# Side-Chain Swaps in a Two-Helix Minibinder Against a DUF3703 Domain-Containing Protein

## The starting design and how it sits

The starting design is a 76-residue minibinder modelled against a DUF3703 domain-containing protein from Bdellovibrionota; the target sequence shown may be one domain of a longer protein.

Target sequence: MNSNKERVLKYYNQELEEAKAAYQVMAWEKCFFHLERAHILGQRFIIPHTVTHIRMFRVGLHRKDFKEIVGQLFRIVTGVIGSAIGVLPYGNTGGSNVNPFKRMELPEDFKKLLK

Starting binder sequence: SMLELLRSDLLILLPDIRKLIKFFKEENKKKGNSRTTDRVVKGLKFAFKRIQFQVKITEKLMEEEEEEEEEEEEEQ

Modelled complex:
């Protein structure tokens, strides 16, 4: 297993935990902020990418944001329809050494740039 | 671990989609049927079925992972 992939997924999971904490106290804007960061970190992995869209869908439901609800549901369905998650046991993007995380450092700079 | 996360999130989606289907069906009854609302209900029902199917696939993959882990531990 590539250690850079493990590092990025560690930060991805940290952003999901921050989003979960914000979700539990109904801080929808803070929750969505962390989900956007998780999306950036996980977008090259089919499962993390799909999970992020599911969580954004739920935030959209609470915000009663119909454009967000429809957009996220569309992304979820098209992502899981691709059958790569369920039929082919590929890793991330189908290559044996597809690791875009080699160039990703998960710096505090992301948090500064977004706020 | 990632399969468990996906399965859990997909399962949470299903009741939310069912609530949306109920909401739009009630709107059709109250205000007369509209083609737009009817298409939304059909789209939501399609999404519900596709997500149910993905849950089953994900559960199968999780079973395969667990069986492989047990076989490795038993070879001691």
């Amino acid at each position: 297993m590539n250690s850079n992939k493990e590092r990025v997924l560690k930060y991805y999971n940290q952003e999901l935990e921050e989003a979960k904490a914000a979700y539990q106290v109904m801080a929808w804007e803070k929750c969505f902020f962390h989900l956007e960061r998780a999306h950036i970190l996980g977008q090259r992995f089919i499962i993390p990418h799909t999970v992020t869209h599911i969580r954004m869908f739920r935030v959209g439901l609470h915000r009663k944001d119909f454009k967000e609800i429809v957009g996220q549901l569309f992304r979820i369905v098209t992502g899981v329809i691709g059958s790569a998650i369920g039929v082919l046991p590929y890793g991330n993007t189908g290559g044996s050494n597809v690791n875009p995380f080699k160039r990703m450092e998960l710096p505090e700079d992301f948090k500064k740039l977004l706020k | 671990s990632m399969l468990e996360l996906l399965r859990s999130d997909l399962l949470i989606l299903l009741p939310d989609i069912r609530k949306l289907i109920k909401f739009f069906k009630e709107e059709n009854k109250k205000k007369g049927n509209s083609r737009t609302t009817d298409r939304v209900v059909k789209g939501l029902k399609f999404a519900f079925k596709r997500i149910q199917f993905q849950v089953k696939i994900t559960e199968k993959l999780m079973e395969e992972e667990e069986e492989e882990e047990e076989e490795e531990e038993e070879e001691q």

The binder lies against a largely greasy, helical surface of the target. Its first helix makes most of the contacts. Met2, Leu5 and Leu6 cover target residues Ile47, Pro48, Thr50 and Val51, while Leu10 and Leu13 reach Ile54, and Leu13 also touches Phe57 and Ile76. Further along, Ile17, Leu20 and Phe24 meet target Leu73, Phe57, Leu61 and Phe66. Two acidic binder residues punctuate this nonpolar strip: Asp9 pairs with target Arg55, and Asp16 with target Arg58. The second helix contributes less, through Ala47, Arg50 and Gln54, which touch target Leu73, Ile81 and Val80.

The structures are computed models, and whether each swap strengthened, weakened or preserved binding was also judged by computation, not by experiment.

## Phenylalanine in place of Leu10

This mutant carried phenylalanine in place of Leu10, on the first helix. Predicted binding was essentially unchanged, and the parent sequence kept its leucine. Leu10 had rested on target Ile54; Phe10 kept that contact and added target Thr50. Binder Arg50, on the other helix, also came to rest on target Val77. A larger nonpolar side chain therefore found more to touch, but the extra contact brought no predicted gain, perhaps because this position has little need of added bulk.

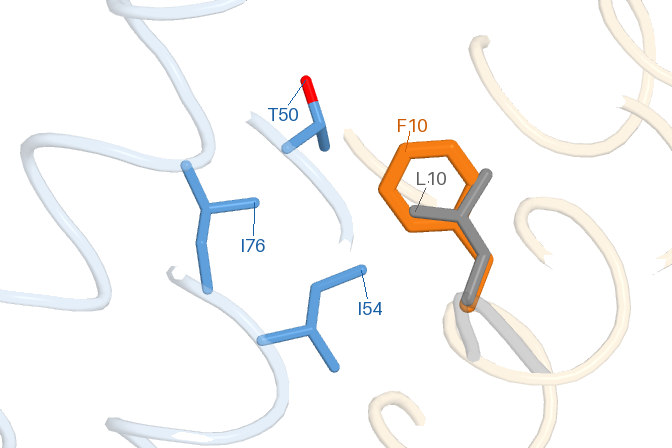
Close-up of phenylalanine in place of Leu10, with the old side chain in gray, the new one in orange, and target residues Thr50, Ile54 and Ile76 in blue. Throughout, dashed lines are the polar contacts of just the one model drawn; a bond that most other predictions lack is treated as absent in the text.

## Serine in place of Asp9

The next mutant had serine in place of Asp9, the first-helix residue beside target Arg55. It is predicted to bind worse than the parent sequence, which stayed as it was. Asp9 had touched Ile54 and Arg55 and formed a salt bridge with that arginine. Ser9 touched Val51 and Ile54 instead, and the contact with Arg55 was gone. The likely reason is charge: serine is polar but neutral, so it cannot replace the ionic attraction.

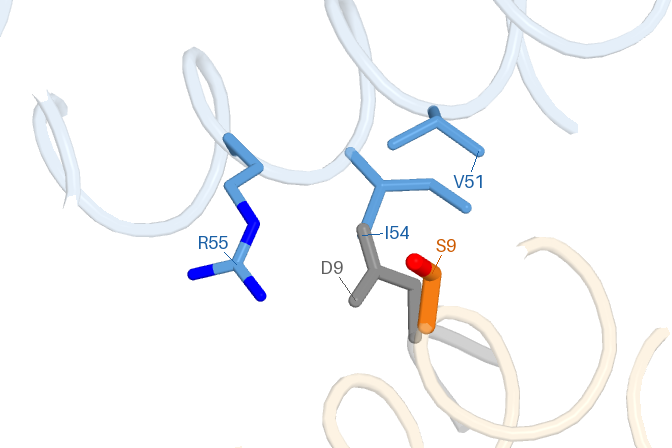
Close-up of serine in place of Asp9, with target residues Val51, Ile54 and Arg55.

## Glutamine in place of Leu10

Here glutamine stood in place of Leu10, the position previously tested with phenylalanine. The mutant came out ahead in the prediction and became the parent sequence, so Gln10 was carried forward. Its own contact shrank, with Gln10 only grazing target Ile54. Changes appeared on the second helix instead: Arg50 met target Val77, Ile51 met Ile76, and the Gln54 side chain hydrogen-bonded to the backbone of Ile76 while giving up its contact with Val80. The Arg50 contact had also appeared with Phe10, without a gain, so it is unlikely to be the whole explanation. Perhaps a polar side chain simply suits this lightly covered position better than a greasy one.

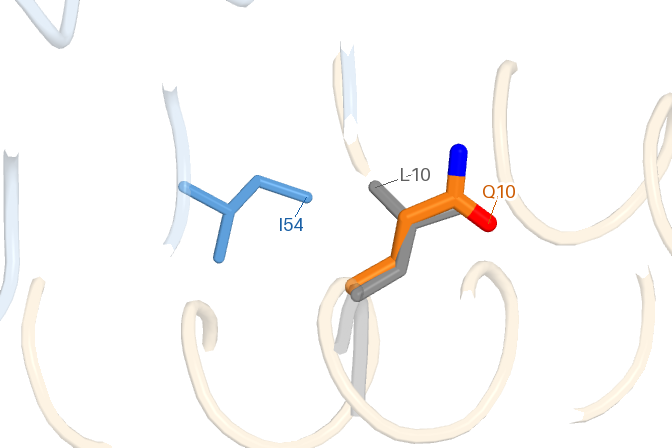
Close-up of glutamine in place of Leu10, with target residue Ile54.

## Alanine in place of Leu6

This mutant had alanine in place of Leu6, near the start of the first helix. The modelled interaction got weaker, and Leu6 was retained. In the parent sequence, Leu6 lay against target Ile47, Thr50 and Val51. Ala6 made only slight contact with Ile47 and Val51 and none with Thr50. Elsewhere, Phe46 gained a contact with target Val77, while Ile12 lost its contact with Arg58. Size offers a plausible reason: alanine is too short to cover the nonpolar patch that leucine had filled.

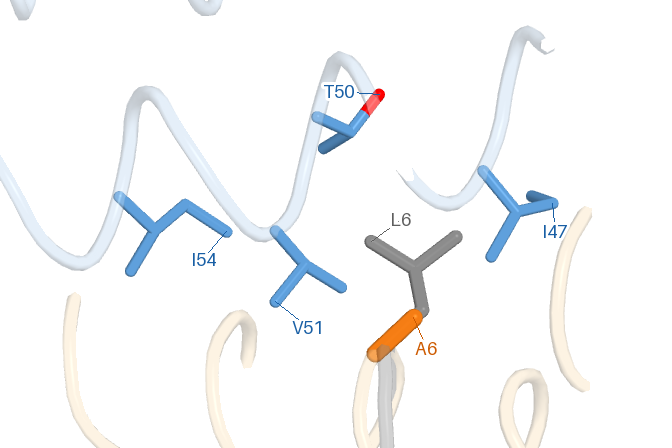
Close-up of alanine in place of Leu6, with target residues Ile47, Thr50, Val51 and Ile54.

## Aspartate in place of Lys42

The swap put aspartate in place of Lys42, on the second helix. Predicted binding was about the same, and the parent sequence kept its lysine. Neither side chain made a steady contact with the target. Although the swap reversed the charge, it did so away from the interface, which probably explains why it mattered so little.

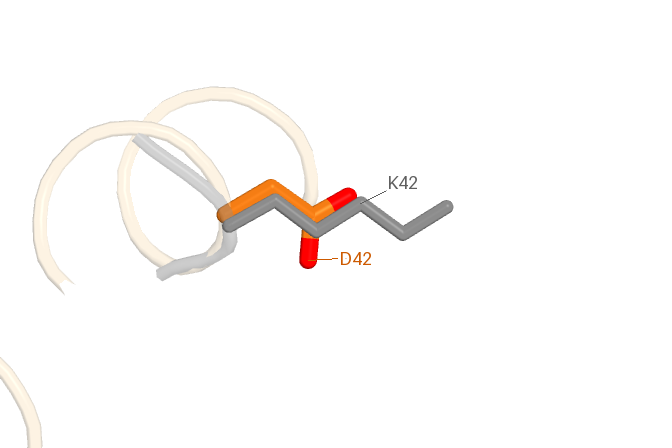
Close-up of aspartate in place of Lys42, with no target residue close enough to be drawn.

## Glutamine in place of Asp9 with phenylalanine in place of Leu13

Two first-helix swaps were made together: glutamine in place of Asp9 and phenylalanine in place of Leu13. The double mutant is predicted to bind far worse, and neither swap was kept. In the parent sequence, Asp9 held its salt bridge with target Arg55, and Leu13 sat among target Ile54, Phe57 and Ile76. The model gave no trustworthy placement for the mutant, so there are no new contacts to interpret. Glutamine does lack aspartate's charge, but this pair alone cannot show which swap did the damage.

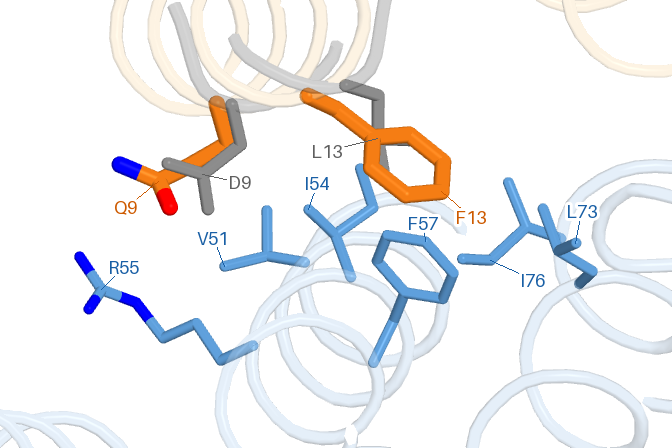
Close-up of glutamine in place of Asp9 and phenylalanine in place of Leu13, with target residues Val51, Ile54, Arg55, Phe57, Leu73 and Ile76.

## Glutamate in place of Leu13 with tyrosine in place of Phe46

This mutant paired glutamate in place of Leu13, on the first helix, with tyrosine in place of Phe46, on the second. A large predicted loss followed, and the parent sequence was unchanged. Leu13 had been surrounded by target Ile54, Phe57 and Ile76, whereas Phe46 had only brushed Val77. Again the model could not place the mutant reliably. Putting a charged side chain among nonpolar neighbours is a likely contributor, though the two swaps were not separated.

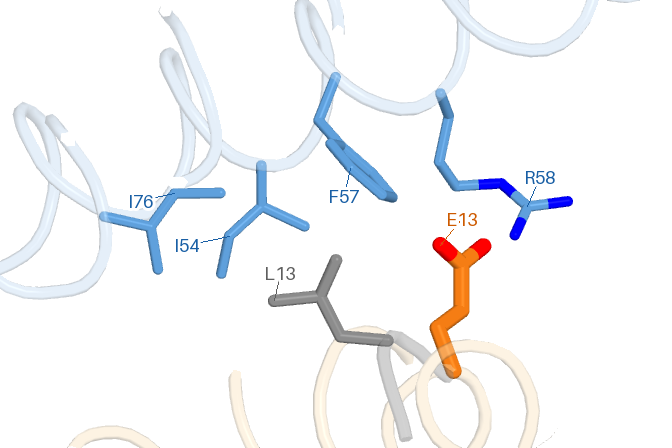
Close-up of glutamate in place of Leu13, laid onto the earlier design's pose, with target residues Ile54, Phe57, Arg58 and Ile76.

## Methionine in place of Asp9

Methionine took the place of Asp9 as a single swap. The mutant fell far behind in the prediction, and Asp9 stayed. The parent residue had touched target Ile54 and paired with Arg55. No dependable pose emerged for Met9, so its replacement contacts are unknown. Methionine is nonpolar and uncharged, and the lost attraction to Arg55 is the probable cause, in keeping with the weaker result for serine here.

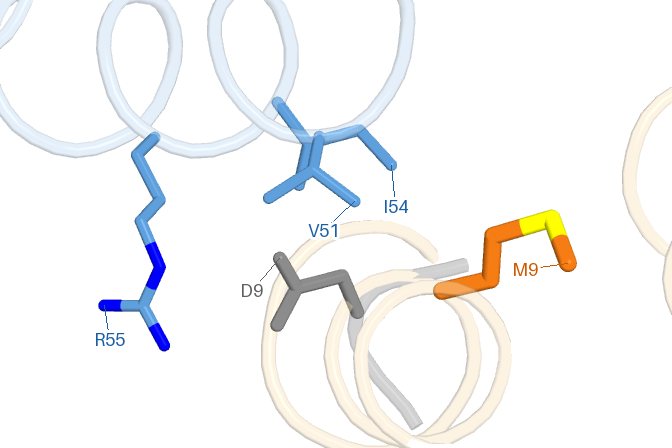
Close-up of methionine in place of Asp9, with target residues Val51, Ile54 and Arg55.

## Valine in place of Ile51

The second helix was changed here, with valine in place of Ile51. Predicted binding held steady, and the parent sequence kept isoleucine. Ile51 had rested on target Ile76; Val51 made only light contact with the same residue. Valine is slightly smaller but equally nonpolar, which may be why the site accommodated it.

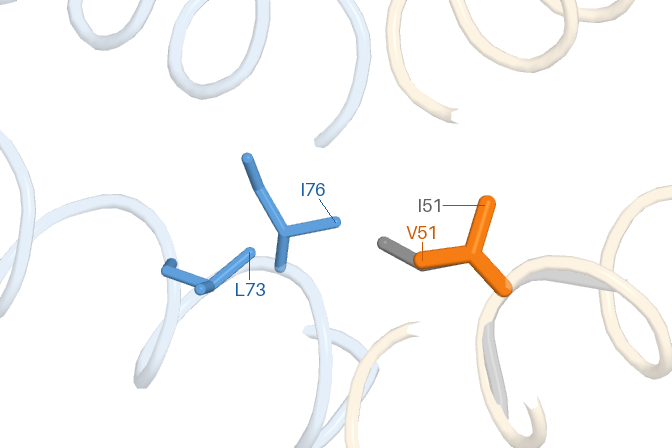
Close-up of valine in place of Ile51, with target residues Leu73 and Ile76.

## Alanine in place of Asp9 with valine in place of Phe46

This double mutant had alanine in place of Asp9 and valine in place of Phe46. Predicted binding was greatly reduced, and both parent residues remained. Asp9 had supplied the salt bridge to target Arg55, while Phe46 had made only a faint contact with Val77. No reliable pose was available for comparison. Alanine, like the other replacements tried for Asp9, carries no charge, which probably contributed; the share owed to Val46 is unknown.

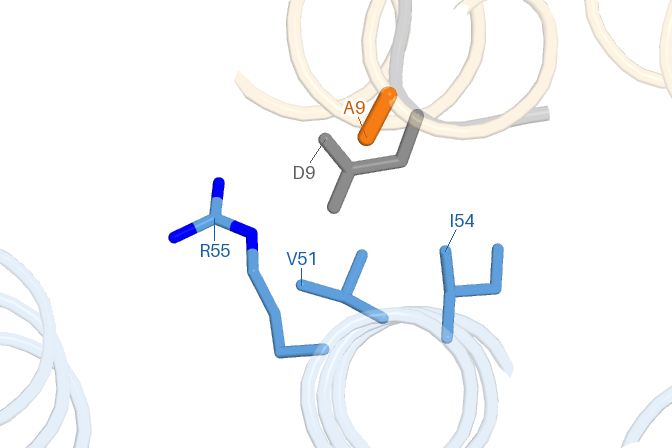
Close-up of alanine in place of Asp9, laid onto the earlier design's pose, with target residues Val51, Ile54 and Arg55.

## Phenylalanine in place of Leu44

Phenylalanine was placed at Leu44, on the second helix. The modelled interaction got stronger, and Phe44 joined Gln10 in the parent sequence. Leu44 had only skimmed target Leu73. Phe44 lay against Phe66, Ile69 and Leu73, while Asp16 gained a contact with target Phe57 and Val40 gained one with Phe66. The larger aromatic ring probably covers nonpolar surface that leucine left open.

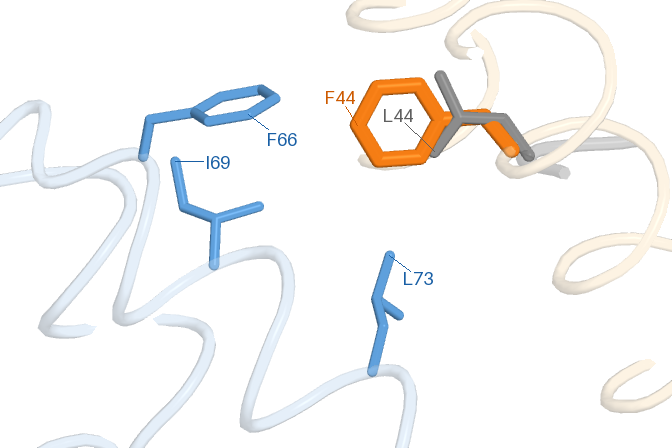
Close-up of phenylalanine in place of Leu44, with target residues Phe66, Ile69 and Leu73.

## Glutamate in place of Asp16

Glutamate replaced Asp16, on the first helix. The prediction showed no meaningful change, and the parent sequence kept aspartate. Asp16 had touched target Phe57 and Leu61; Glu16 kept only Leu61. The hydrogen bond from the Gln54 side chain to the backbone of target Val77 was also lost. Both residues are acidic, and that shared charge may be why the swap was tolerated.

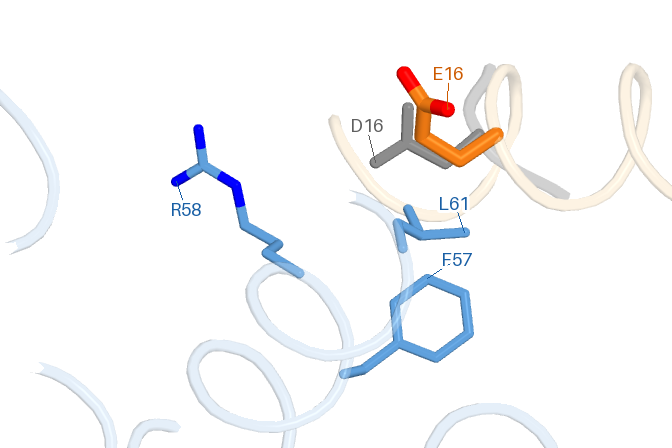
Close-up of glutamate in place of Asp16, with target residues Phe57, Arg58 and Leu61.

## Glutamate in place of Asp16 with glycine in place of Glu74

The same Asp16 swap was combined with glycine in place of Glu74, near the binder's end. Predicted binding was again about level with the parent sequence, and neither swap was carried forward. Glu16 touched Leu61 but not Phe57, just as before. Position 74 had no steady target contact with either residue, so its change probably had little bearing on the interface.

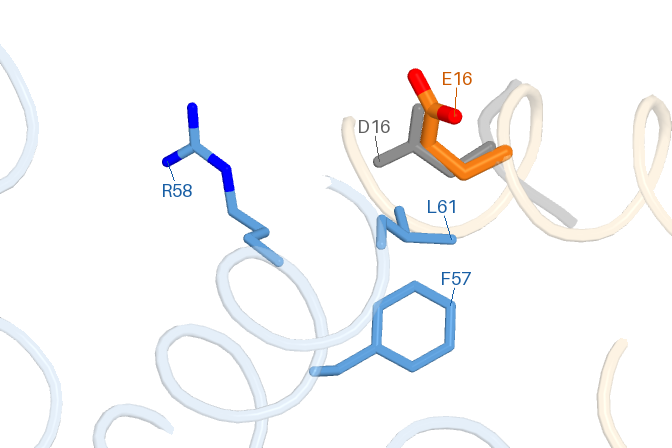
Close-up of glutamate in place of Asp16 in the mutant that also carries glycine in place of Glu74, with target residues Phe57, Arg58 and Leu61.

## Phenylalanine in place of Leu13

Phenylalanine now replaced Leu13 without any accompanying swap. The mutant is predicted to bind far worse, and leucine was kept. Phe13 retained the contacts with target Ile54, Phe57 and Ile76, and even added Leu73. Elsewhere, Asp16 lost Phe57 and the Gln54 side chain lost its hydrogen bond to the Val77 backbone. These modest losses do not account for so large a drop. Phenylalanine may simply be too bulky for this enclosed spot, although the contacts do not show it directly.

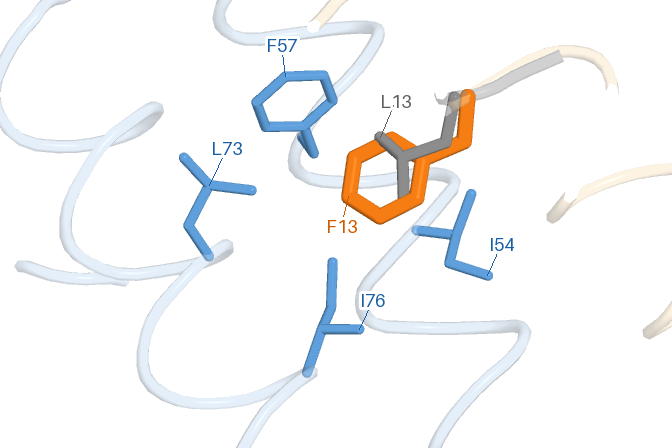
Close-up of phenylalanine in place of Leu13, with target residues Ile54, Phe57, Leu73 and Ile76.

## Alanine in place of Pro15 with glutamate in place of Asp16

Two neighbouring first-helix residues changed here: alanine replaced Pro15, and glutamate replaced Asp16. The mutant is predicted to bind better, and both swaps entered the parent sequence. Position 15 had no steady target contact before or after. Glu16 kept both Phe57 and Leu61, and Met2 gained target Tyr12, while Leu5 lost Val51 and Gln54 lost its hydrogen bond to the Val77 backbone. Since glutamate alone had made no difference, the gain seems to depend on Ala15, either by itself or alongside Glu16. Alanine favours helices and proline disrupts them, so a steadier helix is a reasonable inference.

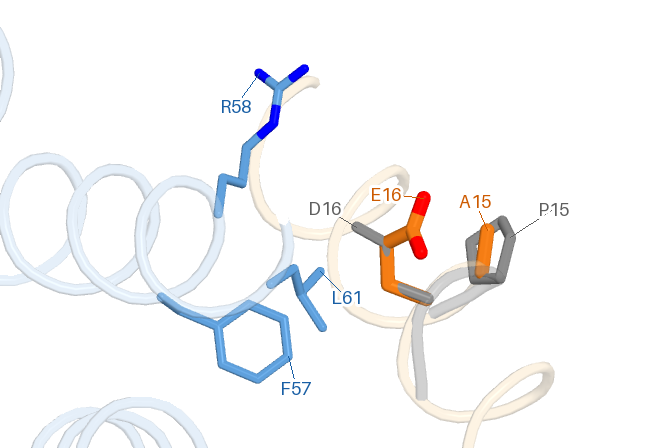
Close-up of alanine in place of Pro15 and glutamate in place of Asp16, with target residues Phe57, Arg58 and Leu61.

## Glutamine in place of Arg50 with isoleucine in place of Phe53

This second-helix pair put glutamine in place of Arg50 and isoleucine in place of Phe53. Predicted binding was unchanged, and the parent sequence kept both original residues. Gln50 rested on target Val77 just as Arg50 had, and position 53 had no steady target contact in either form. The preserved contact fits the flat result, and suggests that arginine's charge is not essential here.

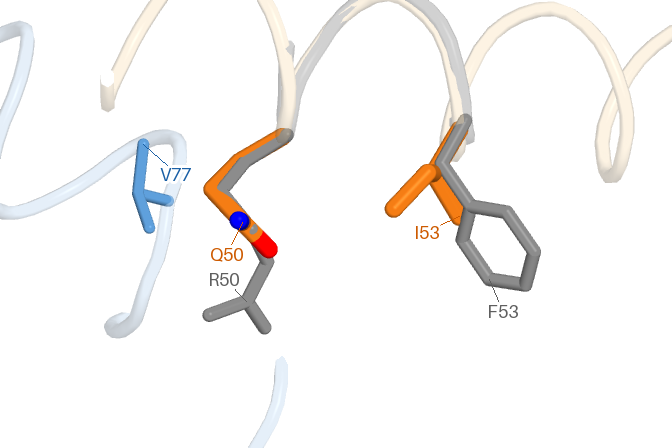
Close-up of glutamine in place of Arg50 and isoleucine in place of Phe53, with target residue Val77.

## The final design

The best design overall carries Gln10, Ala15, Glu16 and Phe44, and is predicted to bind far better than the starting design.

Final binder sequence: SMLELLRSDQLILLAEIRKLIKFFKEENKKKGNSRTTDRVVKGFKFAFKRIQFQVKITEKLMEEEEEEEEEEEEEQ

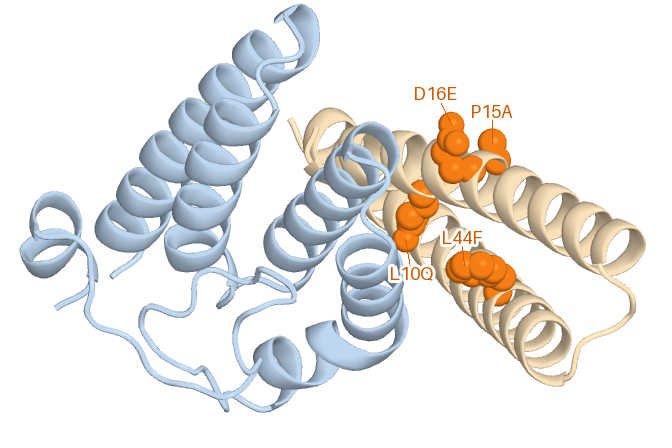
The whole final complex, with the target in pale blue, the binder in pale orange, and the side chains that differ from the starting design as orange spheres.

## What this target wants from a binder

The predictions favor a nonpolar first helix with acidic residues at selected points. Leu6 should stay large enough to cover target Ile47, Thr50 and Val51, since alanine was predicted to be worse. Leu13, set among Ile54, Phe57 and Ile76, appears to need leucine's particular size: phenylalanine alone caused a large predicted loss, and glutamate did so in company with another swap.

Asp9 is best left acidic, facing target Arg55. Every neutral replacement was predicted to be worse, although glutamine and alanine were tested only in pairs. Position 16 accepted either aspartate or glutamate; no neutral residue was tried there.

More greasy surface is not always better. At position 10, glutamine was favored over leucine, while phenylalanine added contact without benefit. On the second helix, however, an aromatic residue at position 44 is favored for covering Phe66 and Leu73. Position 51 tolerated either isoleucine or valine against Ile76.

Residues that never touch the target can still matter. Alanine is favored over proline at position 15, with the caution that it was tested only alongside Glu16. Positions 42 and 74 appear permissive, at least to the swaps tried. Position 46 remains unresolved, because its changes always accompanied disruptive ones elsewhere. The main things to avoid are neutralizing Asp9, shrinking Leu6, and putting either a charge or an aromatic ring at position 13.